Side-chain chemistry of a minibinder against Cmr5

A protein surface that mixes hydrocarbon with charged and polar groups poses a double problem: a binder must cover the greasy parts while compensating any polar group it takes out of water. This site on Cmr5, a bacterial protein of the type III-B CRISPR system, is such a surface, with aliphatic, aromatic, amide and charged side chains spread over helices and loops. Every structure and effect described here is computed by prediction, with no binding measured.

The target sequence: MAATAEKRLFRDQQRALYAYTVVGQVPKDAQKDYKIAVNDFGANILRSGLCAAIAAVQRLGKQGTLLLEHVAGAEVIGLEDVTAENLAQRVRELDADAYMIATRDMLQVAMWLKRAVQATFE

The starting minibinder, 63 residues long: SIVELAREFAEENPQLYDLIELALEDYEETGDVEEFISFIESLGELFKNDEDIQEFLREVRSQ

The two are predicted to dock like this:
């Protein structure tokens, strides 16, 4: 079976399904902190870049742990096999072209996570 | 039409609105009805206990 050149359509759909799946698993007692973290994350990428945005989530400590896990599991281009523990280091190791591609792709992850939160949290 | 059916479903089911709009955007670009149904089937699996999406999926398949 040859790989298709139309992976963009499946990738956007896979991304949306992933986001709703992982957000749906957030325990109710973590939802408030997760919502704040996800809202800040997308804004921080746009304002300060991917490295800084990840560092800001890390500084949240326990309140940012689920978001780091979900972002690491999202298979962002250039970051397909990362963990929450090594994500920040792996981002710092990307060359300039890979960093820009990963940043754009991570913004889409952040957008879908935010949409899933808006649709499913009380 | 399949498009009007999907838009009506999205408006009646706000939890799924952005997902249905994604499917419609992709369908409007490609014209690929089989891909559209495949995505809706994936939503049906994710929300397998939601009777409204199961009924919507049946309606889409009958088009």
């Amino acid at each position: 079976m040859a790989a298709t050149a139309e992976k963009r359509l499946f990738r956007d759909q896979q991304r949306a399904l992933y986001a709703y799946t992982v957000v749906g698993q957030v325990p109710k007692d973590a939802q408030k902190d997760y919502k704040i973290a996800v809202n800040d994350f997308g804004a921080n990428i746009l304002r300060s870049g991917l490295c800084a945005a990840i560092a800001a989530v890390q500084r949240l400590g326990k309140q940012g742990t689920l978001l780091l896990e979900h972002v690491a599991g999202a298979e962002v281009i250039g970051l397909e096999d990362v963990t929450a523990e090594n994500l920040a280091q792996r981002v710092r190791e990307l060359d300039a072209d890979a960093y820009m591609i990963a940043t754009r792709d991570m913004l889409q992850v952040a957008m879908w996570l935010k949409r899933a939160v808006q649709a499913t949290f009380e | 039409s399949i498009v009007e059916l999907a838009r009506e479903f999205a408006e009646e089911n706000p939890q799924l609105y952005d997902l249905i709009e994604l499917a419609l955007e992709d369908y409007e670009e490609t014209g690929d009805v089989e891909e559209f149904i495949s995505f809706i089937e994936s939503l049906g699996e994710l929300f397998k206990n939601d009777e409204d999406i199961q009924e919507f999926l049946r309606e889409v398949r009958s088009q």

Each candidate makes one swap in the reference, the best binder so far, and is compared with it.

1. The Leu19 to Val variant is predicted to bind the target worse than the starting design. Neither binder is placed reliably on the target, so contacts cannot explain the result. Valine is shorter than leucine and branches next to the backbone, which may suit the binder's helix 2 less well. Leu19 stays.

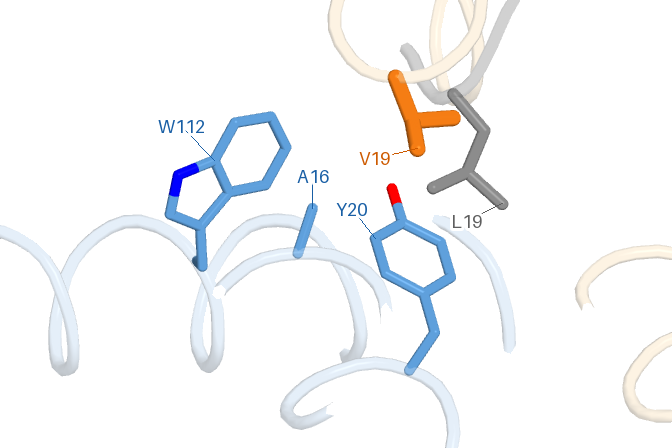
Leu19 to Val near target Ala16, Tyr20 and Trp112, with the old side chain gray, the new one orange and target residues blue. These views use one predicted model apiece and draw its polar contacts as dashes; some don't hold up in repeat predictions, and the text doesn't count them.

2. The Gln15 to Met swap lowers predicted affinity for the target. It replaces a polar amide in helix 2 with a flexible, nonpolar thioether. With no dependable binding geometry before or after, the cause is unclear, and the reference keeps Gln15.

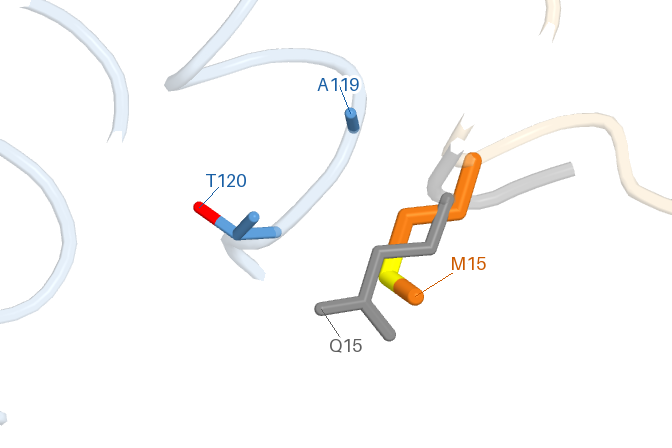
Gln15 to Met, with target Ala119 and Thr120.

3. What Leu46 to Ile produces is weaker predicted binding. This swap in the binder's helix 3 preserves size and hydrophobicity but moves the branch toward the backbone. Lower helix propensity is a possible cause, though neither model defines an interface well enough to say. Leucine is retained.

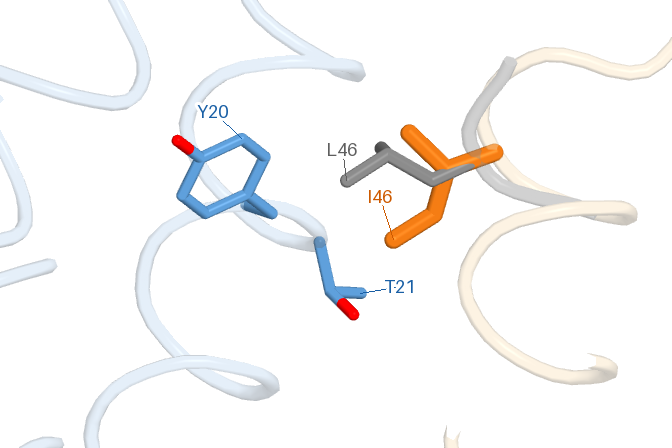
Leu46 to Ile in overlay, with target Tyr20 and Thr21.

4. Following Asp18 to Gln, the binder is expected to hold the target more weakly. Helix 2 loses a negative charge and gains a longer, neutral side chain. The docking remains uncertain, so no particular contact can be blamed, and Asp18 stays.

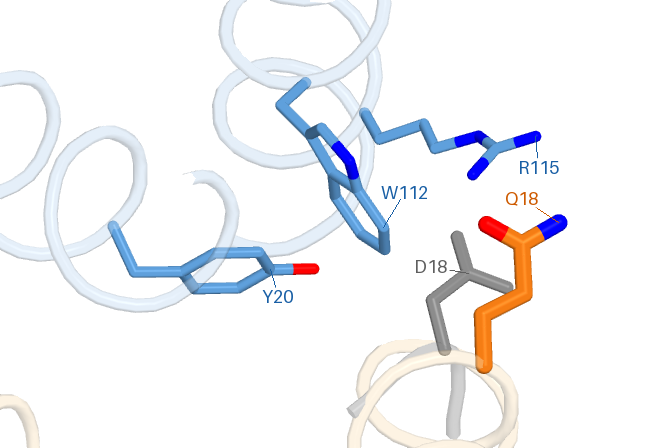
Asp18 to Gln, with target Tyr20, Trp112 and Arg115.

5. The Gln15 to Asn variant binds worse in the prediction. Asparagine keeps the amide but is one carbon shorter and generally less comfortable in a helix. Again there are no trustworthy contacts to interpret, and the starting design remains the reference.

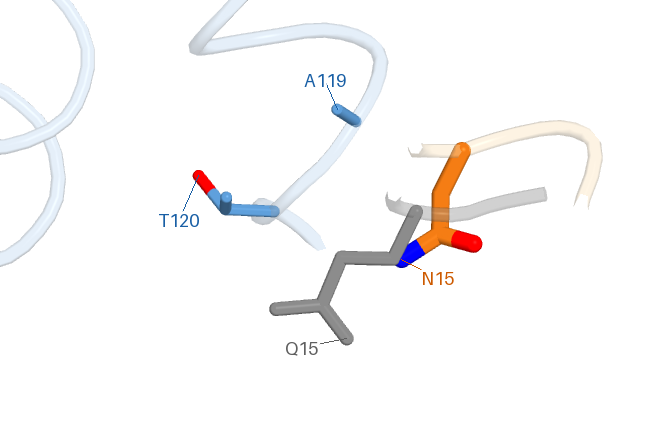
Gln15 to Asn, with target Ala119 and Thr120.

6. The Asp26 to Gln swap greatly boosts predicted affinity. The aspartate version has no settled position on the target, whereas this candidate docks in a defined way. From helix 2, Gln26 hydrogen-bonds to the backbone of target Leu9 and to target Gln13, and lies against both residues. Glutamine reaches farther than aspartate and can donate hydrogen bonds as well as accept them, without the cost of burying a charge, which plausibly explains the gain. This candidate becomes the reference.

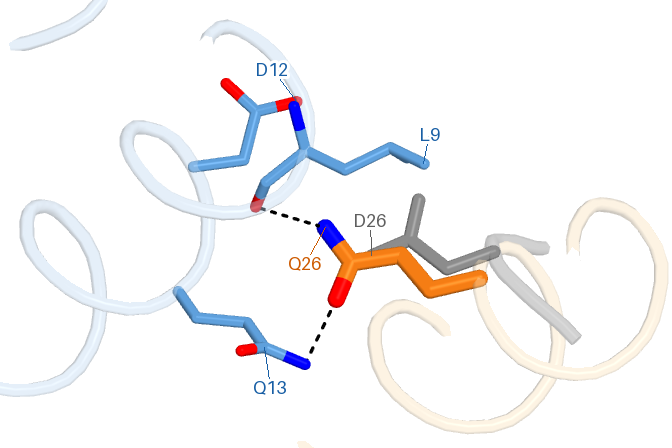
Asp26 to Gln, with target Leu9, Asp12 and Gln13.

7. What Gln26 to Phe produces is far weaker computed binding. A phenyl ring cannot reproduce the amide's hydrogen bonds to target Leu9 and Gln13, and the binder loses its defined placement. Taken with aspartate, this suggests that the position needs a neutral hydrogen-bonding group, for which bulk is no substitute. Gln26 stays.

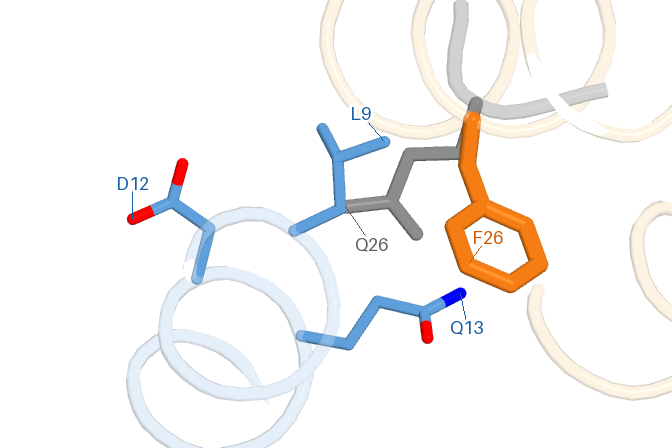
Gln26 to Phe, with target Leu9, Asp12 and Gln13.

8. Following Leu19 to Arg, the binder is predicted to bind much more weakly. In the reference, Leu19 rests against target Ala16 and Tyr20; with arginine, no reliable complex emerges. A long, charged side chain is probably costly to bury on this nonpolar patch. Valine also falls short in the starting design, so both shape and hydrophobicity seem to matter, and leucine is kept.

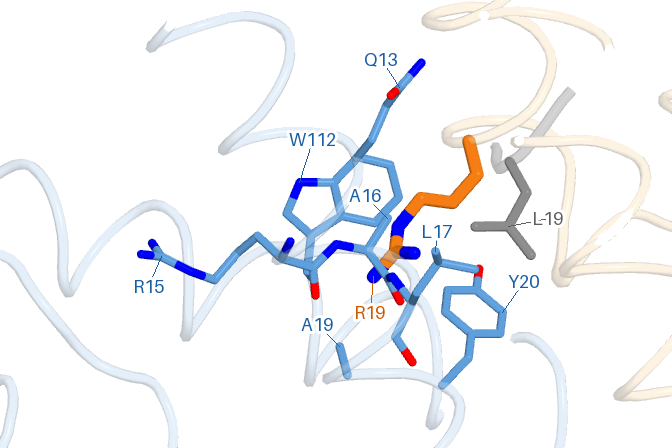
Leu19 to Arg in overlay, with target residues including Ala16, Leu17, Tyr20 and Trp112.

9. The Leu43 to Ile variant is predicted to bind the target better. Both side chains, on helix 3, only graze target Leu17, so direct contact does not explain the improvement. Nearby, binder Leu46 gains contact with target Leu17 and loses it with target Tyr20. The new branching may therefore act indirectly, by adjusting how the helix sits. Ile43 joins Gln26 in the reference.

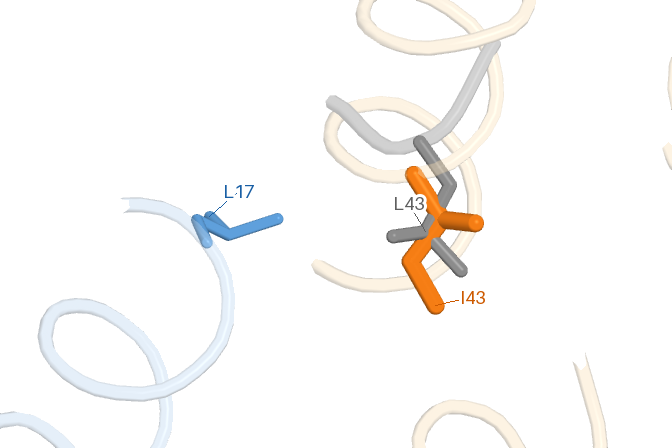
Leu43 to Ile, with target Leu17.

10. The Glu35 to Gln swap raises modelled affinity. Glutamate, on helix 3, scarcely reaches target Gln13. Glutamine hydrogen-bonds to that residue and to the backbone of target Arg8, and it sits against target Phe10. The two side chains are nearly the same shape, so the likely advantage lies in exchanging a charge for a hydrogen-bond donor. The surroundings adjust too: binder Gln26 and Thr30 now meet target Phe10, and binder Phe39 meets target Leu9, while Gln26 gives up its packing and backbone hydrogen bond with Leu9. Gln35 is carried forward in the new reference.

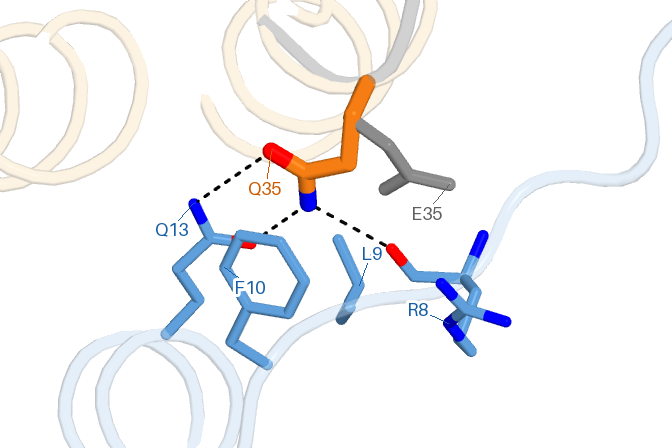
Glu35 to Gln in overlay, with target Arg8, Leu9, Phe10 and Gln13.

11. What Arg58 to Glu produces is essentially unaltered predicted binding. Neither residue, on the binder's helix 4, makes a lasting contact with the target, which is probably why even a charge reversal matters so little. The reference keeps Arg58.

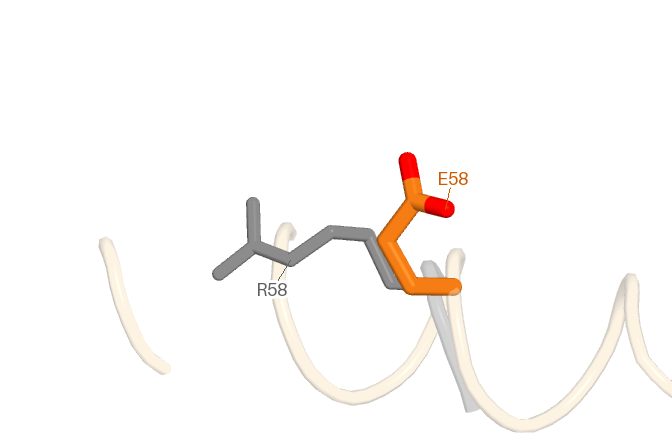
Arg58 to Glu, with no target residue close enough to draw.

12. Following Gln35 to Leu, the binder is expected to bind far more weakly. The hydrogen bonds to target Arg8 and Gln13 disappear, as does the contact with Phe10, and leucine merely brushes target Glu6. The binder shifts: its Glu25 forms a salt bridge with target Arg8, and its Glu25 and Glu29 lean on target Leu9. Meanwhile binder Gln26 and Thr30 leave target Phe10, and binder Phe39 leaves Leu9. Since leucine is also neutral, glutamine's advantage over glutamate appears to involve hydrogen bonding as well as charge removal. Gln35 stays.

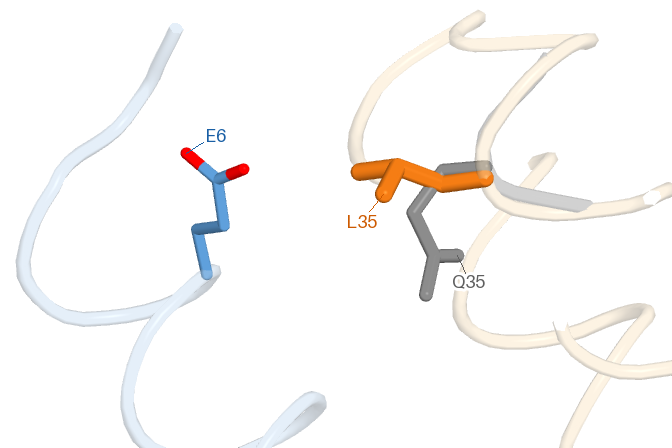
Gln35 to Leu in overlay, with target Glu6.

13. The Phe39 to Tyr variant binds far worse in the model. From helix 3, Phe39 nestles against target Leu9, Gln13 and Leu17. The tyrosine candidate docks differently, with its ring against Leu46 and Arg47 of the target. The original niche may lack either room or a hydrogen-bond partner for the added hydroxyl. The reference is unchanged.

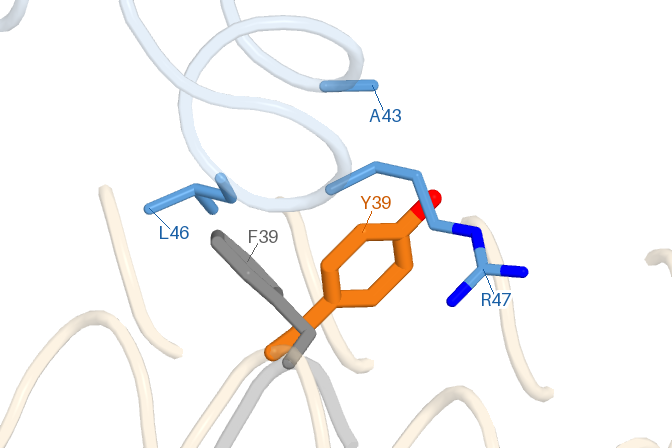
Phe39 to Tyr in overlay, with target Ala43, Leu46 and Arg47.

14. The Gln15 to Leu swap leaves predicted affinity about where it is. Either side chain touches target Ala119, so that contact seems not to require an amide. Elsewhere, binder Asp18 loses its salt bridge with target Arg115, and binder Phe47 loses contact with target Tyr20, with no clear net cost. The swap is not adopted.

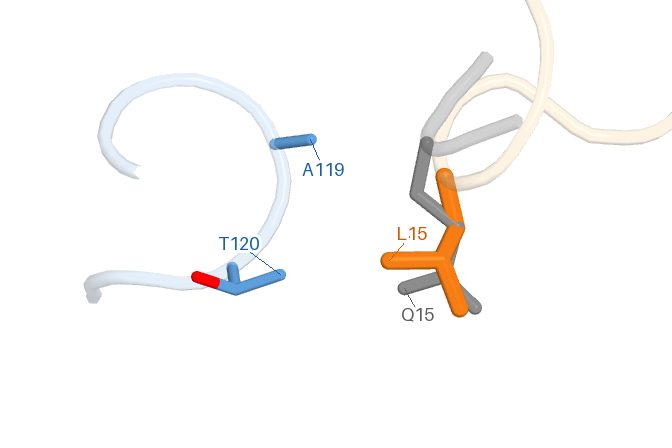
Gln15 to Leu, with target Ala119 and Thr120.

15. What Phe39 to His produces is much weaker predicted binding. The packing against target Leu9, Gln13 and Leu17 gives way to an uncertain placement of the whole binder. Histidine is aromatic but smaller and more polar, and probably a poor partner for the leucines. As with tyrosine, having a ring is not enough, and Phe39 stays.

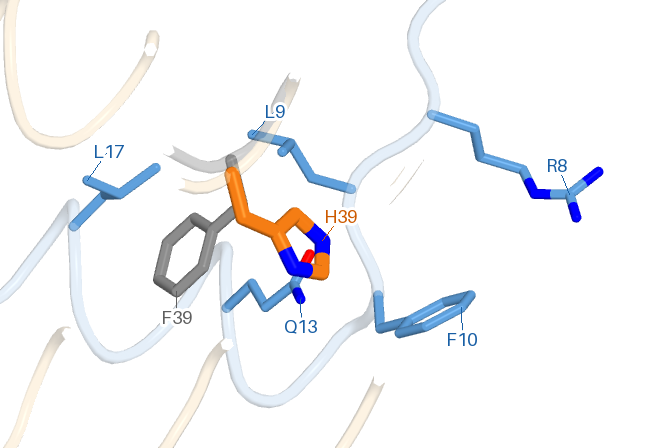
Phe39 to His in overlay, with target Arg8, Leu9, Phe10, Gln13 and Leu17.

16. Following Ser38 to Trp, the binder is predicted to bind about as strongly as before. Serine, on helix 3, touches target Lys7, while the large indole spreads across target Lys7, Arg8 and Leu9. Binder Phe47, however, loses contact with target Tyr20. The changes may offset each other, or extra coverage of this target loop may be worth little. The reference keeps Ser38.

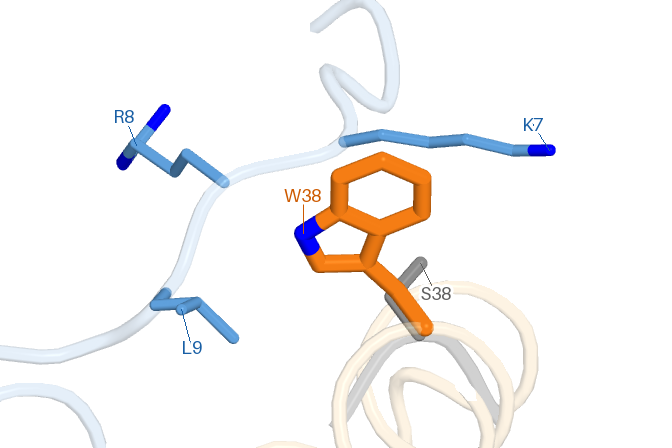
Ser38 to Trp, with target Lys7, Arg8 and Leu9.

17. The Phe39 to Thr variant is computed to bind far worse, and its position on the target is unresolved. Small, polar threonine presumably cannot span target Leu9, Gln13 and Leu17 as the phenyl ring does. Tyrosine, histidine and threonine all add polarity and alter shape, so these two causes cannot be separated. Phe39 is retained.

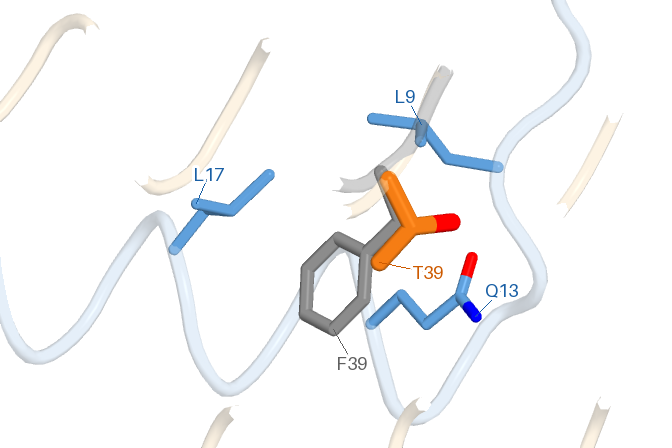
Phe39 to Thr in overlay, with target Leu9, Gln13 and Leu17.

18. The Asp18 to Tyr swap has little effect on predicted affinity. Aspartate lies against target Trp112 and Arg115 and forms a salt bridge with the arginine. Tyrosine keeps both packing partners, loses the salt bridge and hydrogen-bonds to target Gln118, while binder Gln15 parts from target Ala119. The exchange appears roughly even, and Asp18 stays.

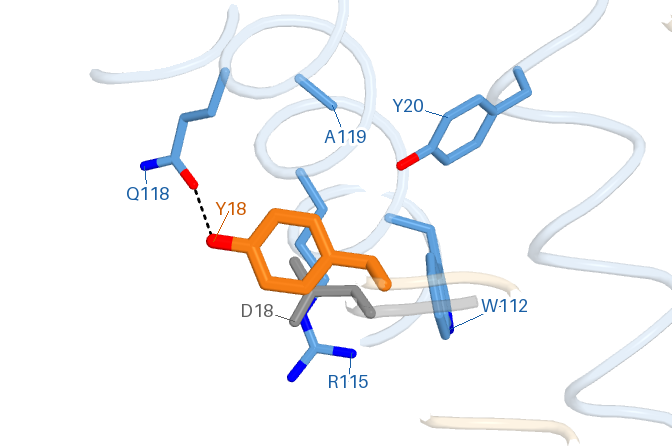
Asp18 to Tyr, with target Tyr20, Trp112, Arg115, Gln118 and Ala119.

The best design of the series is candidate 10, which combines Asp26 to Gln, Leu43 to Ile and Glu35 to Gln. It is predicted to bind far better than the starting design, and its interface is modelled with confidence.

Its sequence: SIVELAREFAEENPQLYDLIELALEQYEETGDVEQFISFIESIGELFKNDEDIQEFLREVRSQ

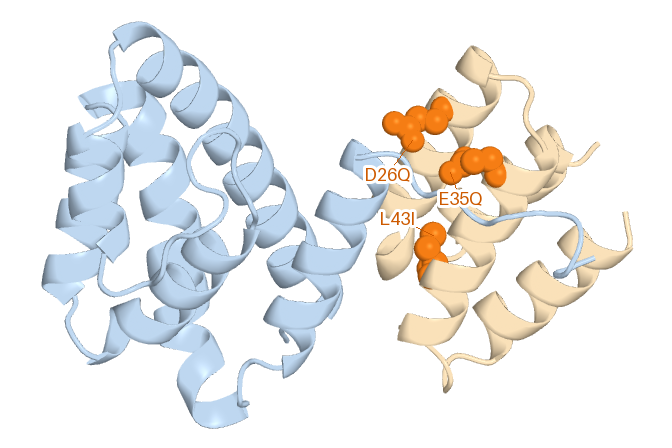
The whole final complex, with the target pale blue, the binder pale orange and the side chains that differ from the start as orange spheres.

For this target, the predictions favor neutral amides beside well-fitted hydrophobic side chains. Binder Gln26 and Gln35 both hydrogen-bond to target Gln13 and rest against target Phe10, and Gln35 also bonds to the backbone of target Arg8. At both positions, glutamine outperforms the acidic and the nonpolar alternative tried.

For packing, the predictions favor phenylalanine at binder position 39, against target Leu9, Gln13 and Leu17, and leucine at 19, against target Ala16 and Tyr20. Isoleucine is preferred at 43 despite little direct contact. In the final model, binder Leu22 also covers target Asp12, Gln13 and Trp112, binder Thr30 meets target Phe10, and binder Ser42, Leu46 and Phe47 line the target's stretch of Leu17, Tyr20 and Thr21.

Binder positions 15, 18 and 38 and the noncontacting 58 each tolerate a very different side chain without predicted gain, although other swaps at 15 and 18 set back the starting design. What the predictions most disfavor is a charged arginine at 19, a more polar replacement for Phe39, or a hydrophobic side chain in place of the glutamine at 26 or 35.